Client: The target is a SnoaL-like protein from an unclassified Microbacterium.

Target sequence: MSESLSRDAGHAILRLEYELLVRDFLDLLDEGCWRELRAFLHDDVAFVTSPHRRVEGRERVVSAVAEIREAFEVFRVRIVDIGFGSGSVFAQLGLSLGRSGDQRVEVLSFARFRMRDMQIVEWTQTYA

Starting minibinder: SEVEEFLAGAEEAAEAVYADESLSSEEKEAKLQEILKAIVDYLLTNKGLTQAEQVEVFRFIVDFPADAPIQAAKNN

Computed backbone of the complex, before any changes:
Amino acid sequence: MSESLSRDAGHAILRLEYELLVRDFLDLLDEGCWRELRAFLHDDVAFVTSPHRRVEGRERVVSAVAEIREAFEVFRVRIVDIGFGSGSVFAQLGLSLGRSGDQRVEVLSFARFRMRDMQIVEWTQTYA
Amino acid sequence: SEVEEFLAGAEEAAEAVYADESLSSEEKEAKLQEILKAIVDYLLTNKGLTQAEQVEVFRFIVDFPADAPIQAAKNN
Repeated sequence: MSESLSRDAGHAILRLEYELLVRDFLDLLDEGCWRELRAFLHDDVAFVTSPHRRVEGRERVVSAVAEIREAFEVFRVRIVDIGFGSGSVFAQLGLSLGRSGDQRVEVLSFARFRMRDMQIVEWTQTYA
Repeated sequence: SEVEEFLAGAEEAAEAVYADESLSSEEKEAKLQEILKAIVDYLLTNKGLTQAEQVEVFRFIVDFPADAPIQAAKNN
């Protein structure tokens, strides 16, 4: 296999591994499995939700995310689409927020996950 | 707008809690959680909110804790 083709195959494999890793991370988030979720985060992870808020450090990020999810009786996360580009995983997410019952508030959001050593090192979240 | 007035009131209430030196850290946290609960209730029960307004309230909830000195400086 030529050097160029071997490099292209390596990028494709890395893309798949990172996308699967982020899918697993998002599934754990949806289930509220905080202990298992921390293994996906780099020690130096940053969670960015707005220009005004950046949370740094694995344990602080888990706490911040848990506070958001646990503010609601119902908080569901669904992957609408997912892809890889420029060393990051990008995901469009559907968030369903509510209480026991049928009525939910639906929020679309967009997340970027920058990866380092098979762990998330930066997680940027926006809402639409 | 009505939503912006509600959120401004919630922010003002939170600033008052942070500024109250007579409250312990535990008392401040309890009062902040009451305010957060009210904002969550507003989001989930107010049928008059547009989609854009629901997102605006949710963004406020996401950012609501808790970095009071930084939050107050930005608002001034």

Consultant: All structures and effects on binding discussed here are computed predictions, not laboratory measurements.

Client: The first variant combines L44H and P65K. How does it fare?

Consultant: It is expected to be a weaker binder than the starting design. Leu44, in the binder's second helix, rests against the target's Phe72, Leu97, Gly98, Arg99 and Val105. The more polar histidine loses Leu97 and Val105, and the binder's Ile61 leaves Phe72. Lys65 gains a salt bridge to the target's Glu67, which perhaps cannot offset the lost hydrophobic contact, though the swaps are not separated.

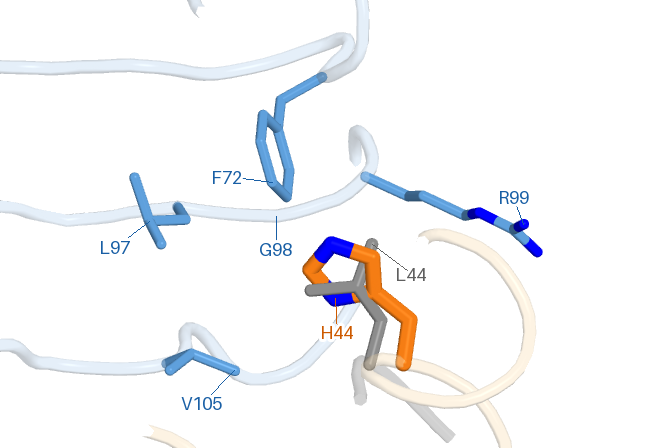
L44H beside the target's Phe72, Leu97 and Val105, with the old side chain gray, the new one orange and target residues blue. Only one of the repeated predictions is pictured each time, with dashes for its possible hydrogen bonds; the discussion ignores those that don't recur across predictions.

Client: What about F58Q?

Consultant: The calculation strongly disfavors it. Phe58, in the binder's third helix, sits among the target's Phe72, Phe75, Leu95, Leu97, Val107 and Tyr127. With glutamine, no reliable binding arrangement emerges. A polar amide is probably a poor substitute for a large ring in such oily surroundings.

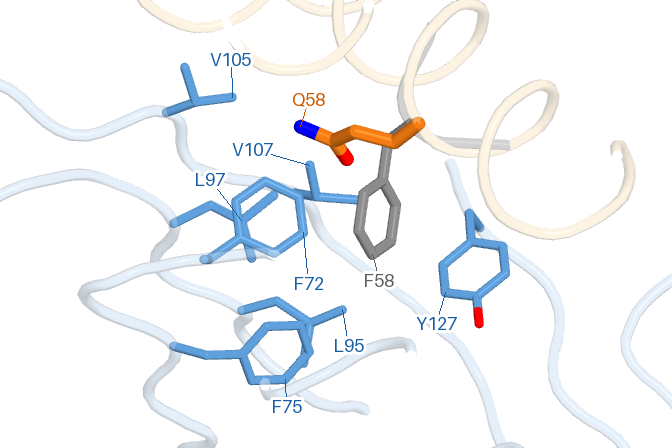
F58Q laid onto the earlier pose, among the target's Phe72, Phe75, Leu95, Leu97, Val107 and Tyr127.

Client: And D41R?

Consultant: That swap is computed to be unfavorable. The binder's Asp41 forms a salt bridge with Arg99 in a target loop. Arginine puts a positive charge there instead, likely turning attraction into repulsion.

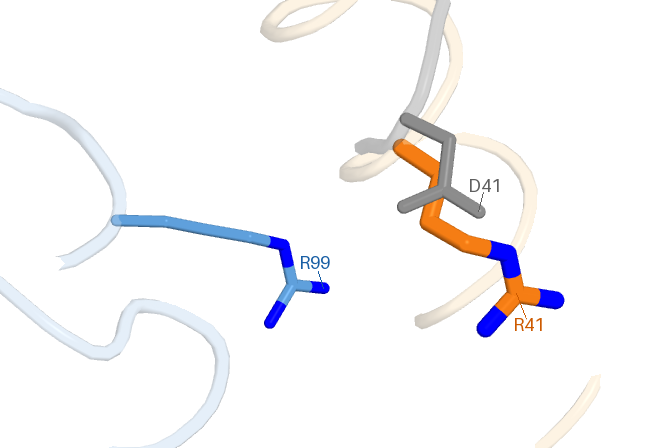
D41R next to the target's Arg99.

Client: What happens with D41Y and R59V together?

Consultant: This variant is expected to be a much weaker binder, and its placement is uncertain. Tyrosine lacks the charge for the bridge to the target's Arg99. Valine's side chain cannot reproduce the hydrogen bond from the binder's Arg59 to the backbone of the target's Tyr127, against which Arg59 also lies. Either change could be responsible.

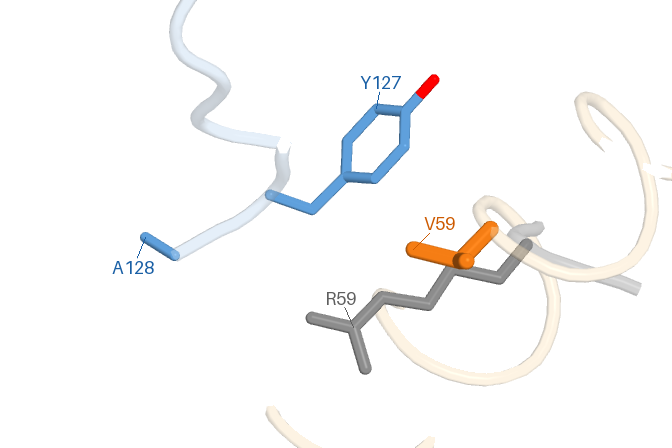
R59V near the target's Tyr127 and Ala128.

Client: How about V55Y with P65D?

Consultant: The pair is strongly disfavored by the calculation, which settles on no dependable pose. The binder's Val55 fits against the target's Tyr127 and Ala128, while its Pro65 only grazes the target's Arg53. Tyrosine may be too bulky, or aspartate may repel the target's Glu67, but neither idea can be checked without a trustworthy structure.

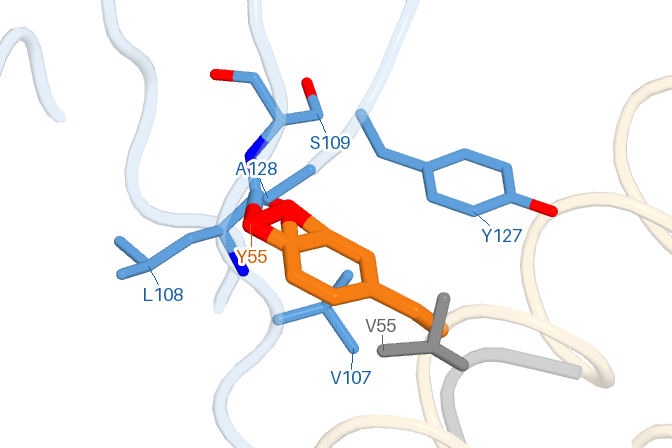
V55Y near the target's Val107, Tyr127 and Ala128.

Client: What does T45S do?

Consultant: It is computed to be favorable, so this variant replaces the starting design as the running best. Thr45, in the binder's second helix, hardly reaches the target's Arg99, whereas serine forms a hydrogen bond with it. Dropping the methyl group may give the hydroxyl more freedom to turn toward the arginine.

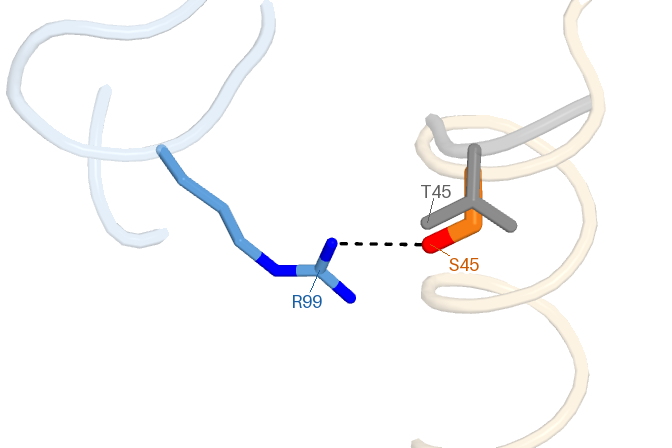
T45S beside the target's Arg99.

Client: Next, Q51H and R59Q on top of that?

Consultant: The result is expected to be a stronger binder, and both swaps join the running best. The binder's Gln51 only brushes the target's Glu106 and Ala128, while histidine settles against Ala128 and hydrogen-bonds to its backbone. Gln59 keeps the contact that arginine makes with the target's Tyr127 and adds a hydrogen bond to the backbone of Thr49. Both side chains plausibly suit exposed backbone groups, and the credit cannot be divided.

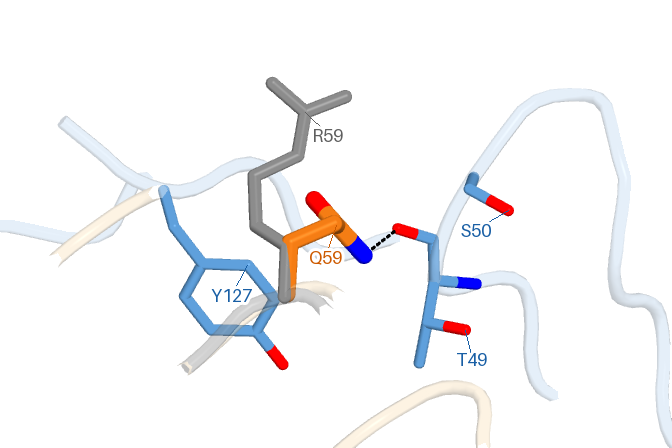
R59Q with the target's Thr49, Ser50 and Tyr127.

Client: What is the effect of V62A?

Consultant: It is computed to be about neutral, and the running best keeps valine. The binder's Val62 touches the target's Thr49, Ile68 and Tyr127, with a backbone hydrogen bond to Arg53. Alanine retains only Tyr127. Meanwhile, the binder's Phe58 trades the target's Val107 for Ile68, which may partly compensate.

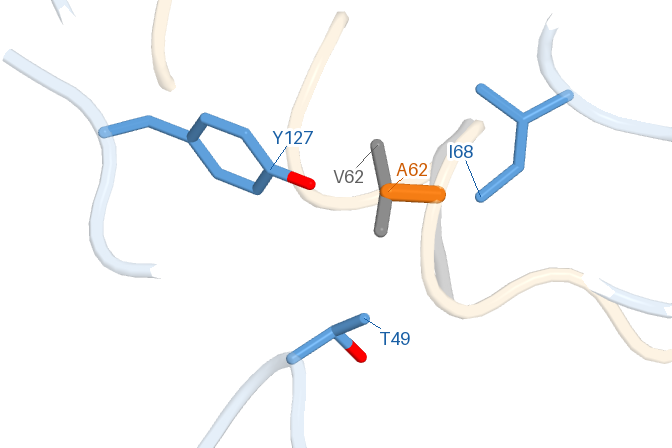
V62A among the target's Thr49, Ile68 and Tyr127.

Client: And L43F combined with F58V?

Consultant: That combination is computed to be highly unfavorable. The binder's Phe43 keeps leucine's contacts with the target's Phe72 and Val105 and adds Leu97. Val58, however, reaches only Tyr127 in the hydrophobic cluster that Phe58 fills. Given F58Q, losing the ring is the likelier cause, suggesting that size matters here as well as oiliness. L43F has no separate verdict.

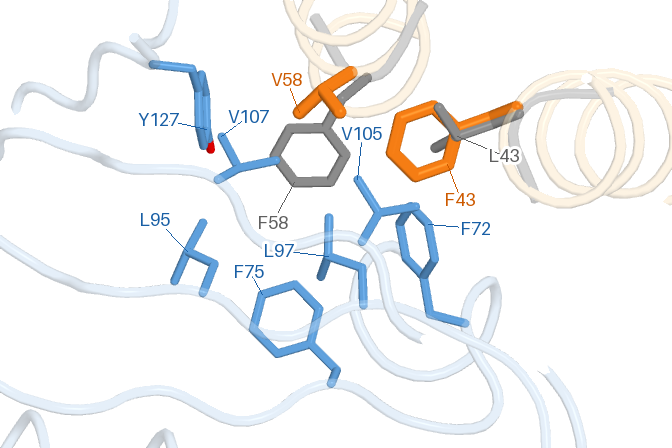
F58V and L43F against the target's Phe72, Phe75, Leu95, Leu97, Val105 and Tyr127.

Client: Where does V55L with P65F land?

Consultant: The calculation disfavors it relative to the running best. The binder's Leu55 still meets the target's Ala128 but exchanges Tyr127 for Val107. Phe65 merely skims the target's Glu67, much as proline skims Arg53. The binder also loses His51's packing against Ala128 and Asp63's hydrogen bond to Ser50. The longer leucine may nudge the helix out of place, though phenylalanine could contribute.

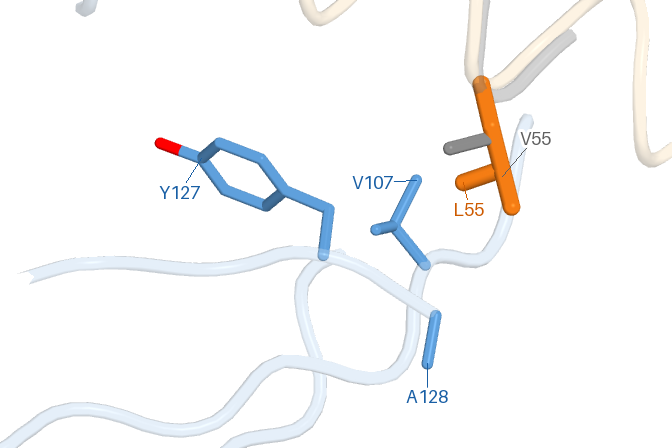
V55L with the target's Val107, Tyr127 and Ala128.

Client: What comes of S45D and D67A?

Consultant: Predicted binding is essentially unchanged, so neither is kept. The binder's Asp45 replaces serine's hydrogen bond to the target's Arg99 with a salt bridge, seemingly an even trade. The binder's Asp67 has no consistent partner, and alanine makes only glancing contact with the target's Arg53, Ser63, Ala64 and Glu67.

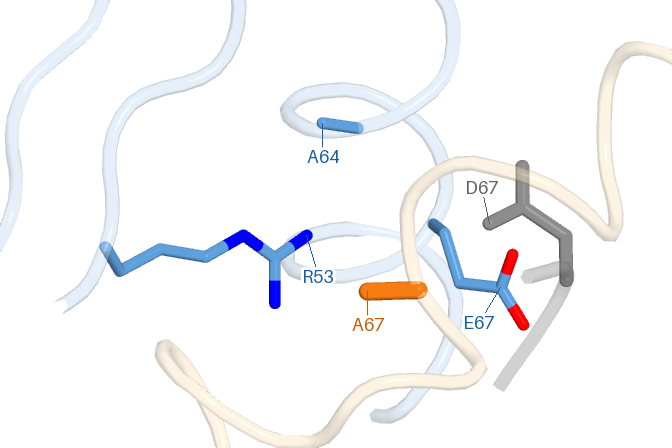
D67A near the target's Arg53, Ala64 and Glu67, with the old binder laid onto the new pose.

Client: How do D41W and H51Q work out?

Consultant: A far weaker binder is expected, with no convincing pose. Tryptophan removes the acid that pairs with the target's Arg99, and glutamine reverses the swap that brought the binder's His51 onto the target's Ala128. The starting design docks with Gln51, so suspicion falls more on tryptophan, in line with the other replacements of Asp41.

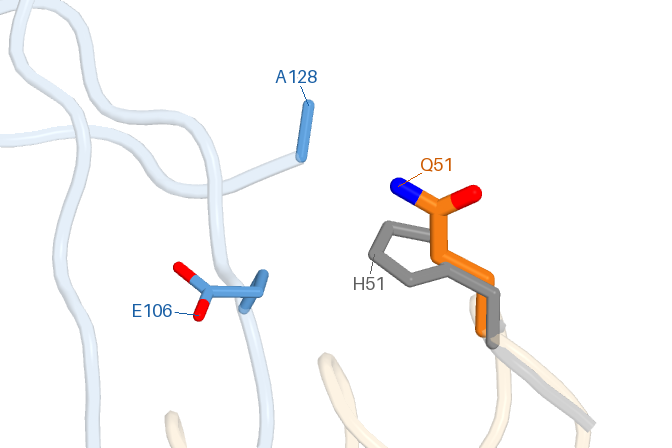
H51Q laid onto the earlier pose, near the target's Glu106 and Ala128.

Client: What about D67E alone?

Consultant: The calculation is indifferent to it, and aspartate stays. The binder's Asp67 makes no lasting contact, and the longer glutamate only just reaches the target's own Glu67. That encounter is probably too faint for the like charges to matter.

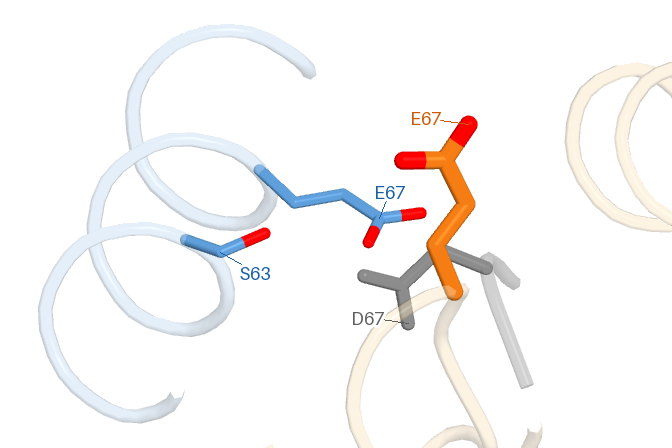
D67E near the target's Ser63 and Glu67.

Client: And Q54M together with V62K?

Consultant: They are heavily disfavored by the calculation, and the binder docks differently. In the running best, its Gln54 lies against the target's Val105 and its Val62 against Thr49, Ile68 and Tyr127. Now Met54 meets the target's Leu20, Leu21, Asp24 and Phe40, while Lys62 forms a salt bridge with Glu17. A long, charged lysine may not fit where valine and alanine do, but methionine's part is unresolved.

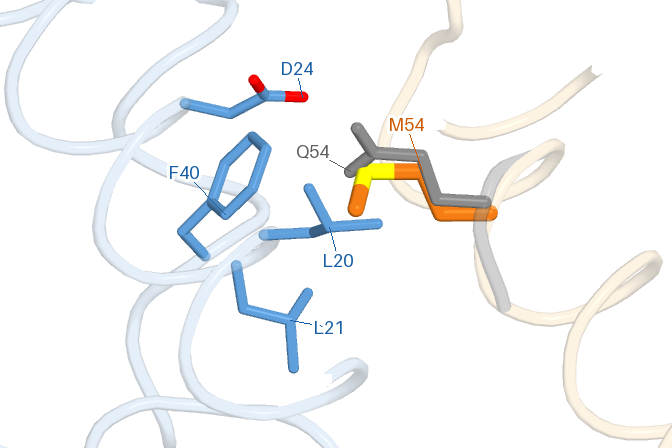
Q54M by the target's Leu20, Leu21, Asp24 and Phe40, with the old binder laid onto the new pose.

Client: What do P65V and P69K bring?

Consultant: This variant is favored by the calculation and becomes the running best. Both prolines, in the binder's third helix, contribute little contact. Val65 now nestles against the target's Ala64, Glu67 and Ile68. Lys69 lies along the target's Val55, Ser63 and Ala64, with a hydrogen bond to Ser63 and a salt bridge to Glu67.

Elsewhere, the binder's Asp63 gains a salt bridge to the target's Arg53, Ala66 meets Thr49, Phe58 moves from Val107 to Ile68, and Ile61 leaves Phe72. Removing prolines may also steady the helix, although the earlier variants lacking Pro65 show that this is no guarantee. Neither swap can take sole credit.

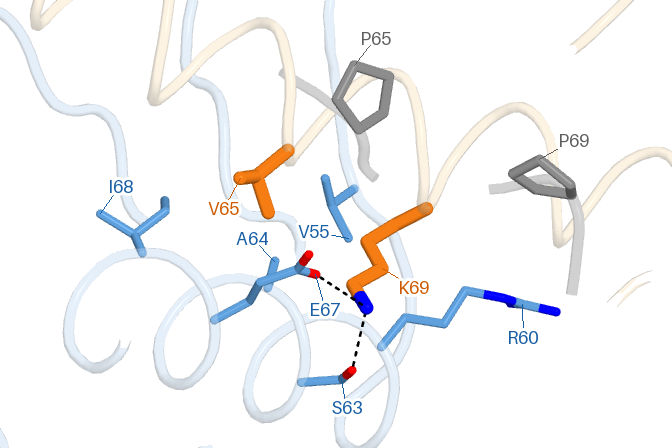
P69K and P65V by the target's Val55, Ser63, Ala64, Glu67 and Ile68, with the old binder laid onto the new pose.

Client: How does S45W compare?

Consultant: It is expected to bind about as well, and serine is retained. The binder's Trp45 leans against the target's Arg99 in place of the hydrogen bond, while the binder's Lys37 comes near that same positive charge. Ring contact may stand in for the polar link, so a hydrogen bond here appears optional.

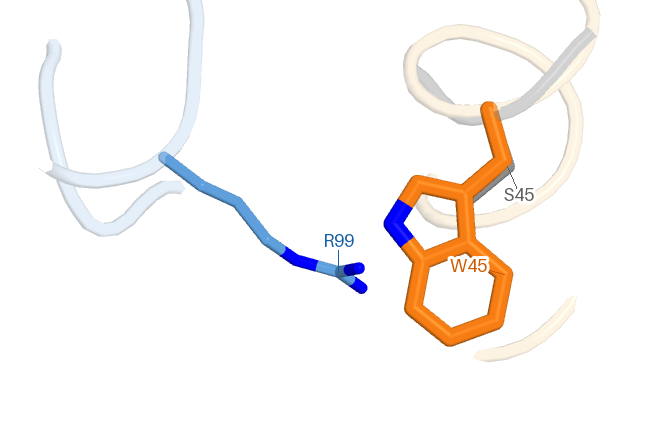
S45W against the target's Arg99.

Client: And F58Y?

Consultant: The swap is computed to be roughly neutral and is not adopted. Like phenylalanine, the binder's Tyr58 contacts the target's Ile68, Phe72, Phe75, Leu95, Leu97 and Tyr127. Set beside glutamine and valine, this suggests that the aromatic ring is what counts and an extra hydroxyl is tolerated.

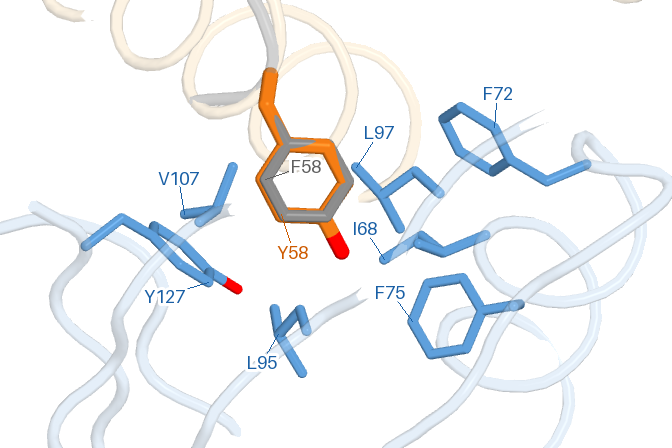
F58Y among the target's Ile68, Phe72, Phe75, Leu95, Leu97 and Tyr127.

Client: Which design is best overall?

Consultant: The one carrying T45S, Q51H, R59Q, P65V and P69K. It is expected to be a much stronger binder than the starting design, and its interface is predicted with confidence.

Final sequence: SEVEEFLAGAEEAAEAVYADESLSSEEKEAKLQEILKAIVDYLLSNKGLTHAEQVEVFQFIVDFVADAKIQAAKNN

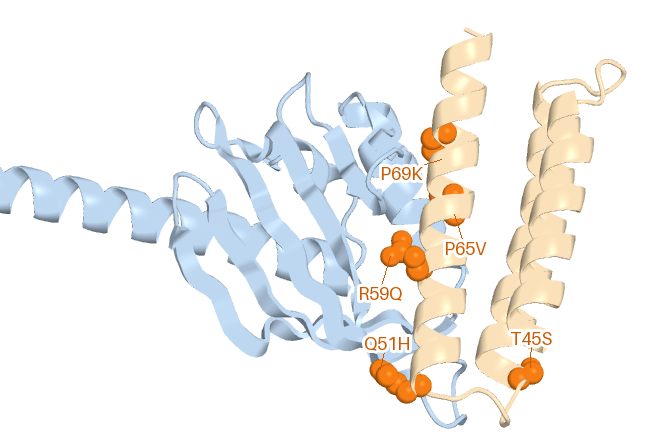
The whole final complex, with the target pale blue, the binder pale orange and side chains that differ from the start as orange spheres.

Client: So what does this target want from a binder?

Consultant: Above all, the predictions favor an aromatic ring at binder position 58, phenylalanine or tyrosine, in the target's hydrophobic cluster around Phe72, Phe75, Leu95, Leu97 and Tyr127. The binder's Val40, Leu43 and Leu44 add nonpolar cover over Phe72, and compact residues appear to suit positions 55 and 62.

Around that core, they favor Asp41 opposite the target's Arg99. Serine beats threonine at binder position 45, with aspartate and tryptophan apparently tolerated. The binder's His51 and Gln59 are favored as a pair, near the target's Ala128 and Thr49, as are Val65 and Lys69 along the target helix bearing Glu67. Binder position 67 seems permissive, even though its aspartate pairs with the target's Arg53 in the final model.

The clearest things to avoid are a small or non-aromatic polar residue at binder position 58 and a positive charge at 41. On less certain evidence from paired swaps, the predictions also discourage aromatics at 41, histidine at 44, extra bulk at 55 and lysine at 62.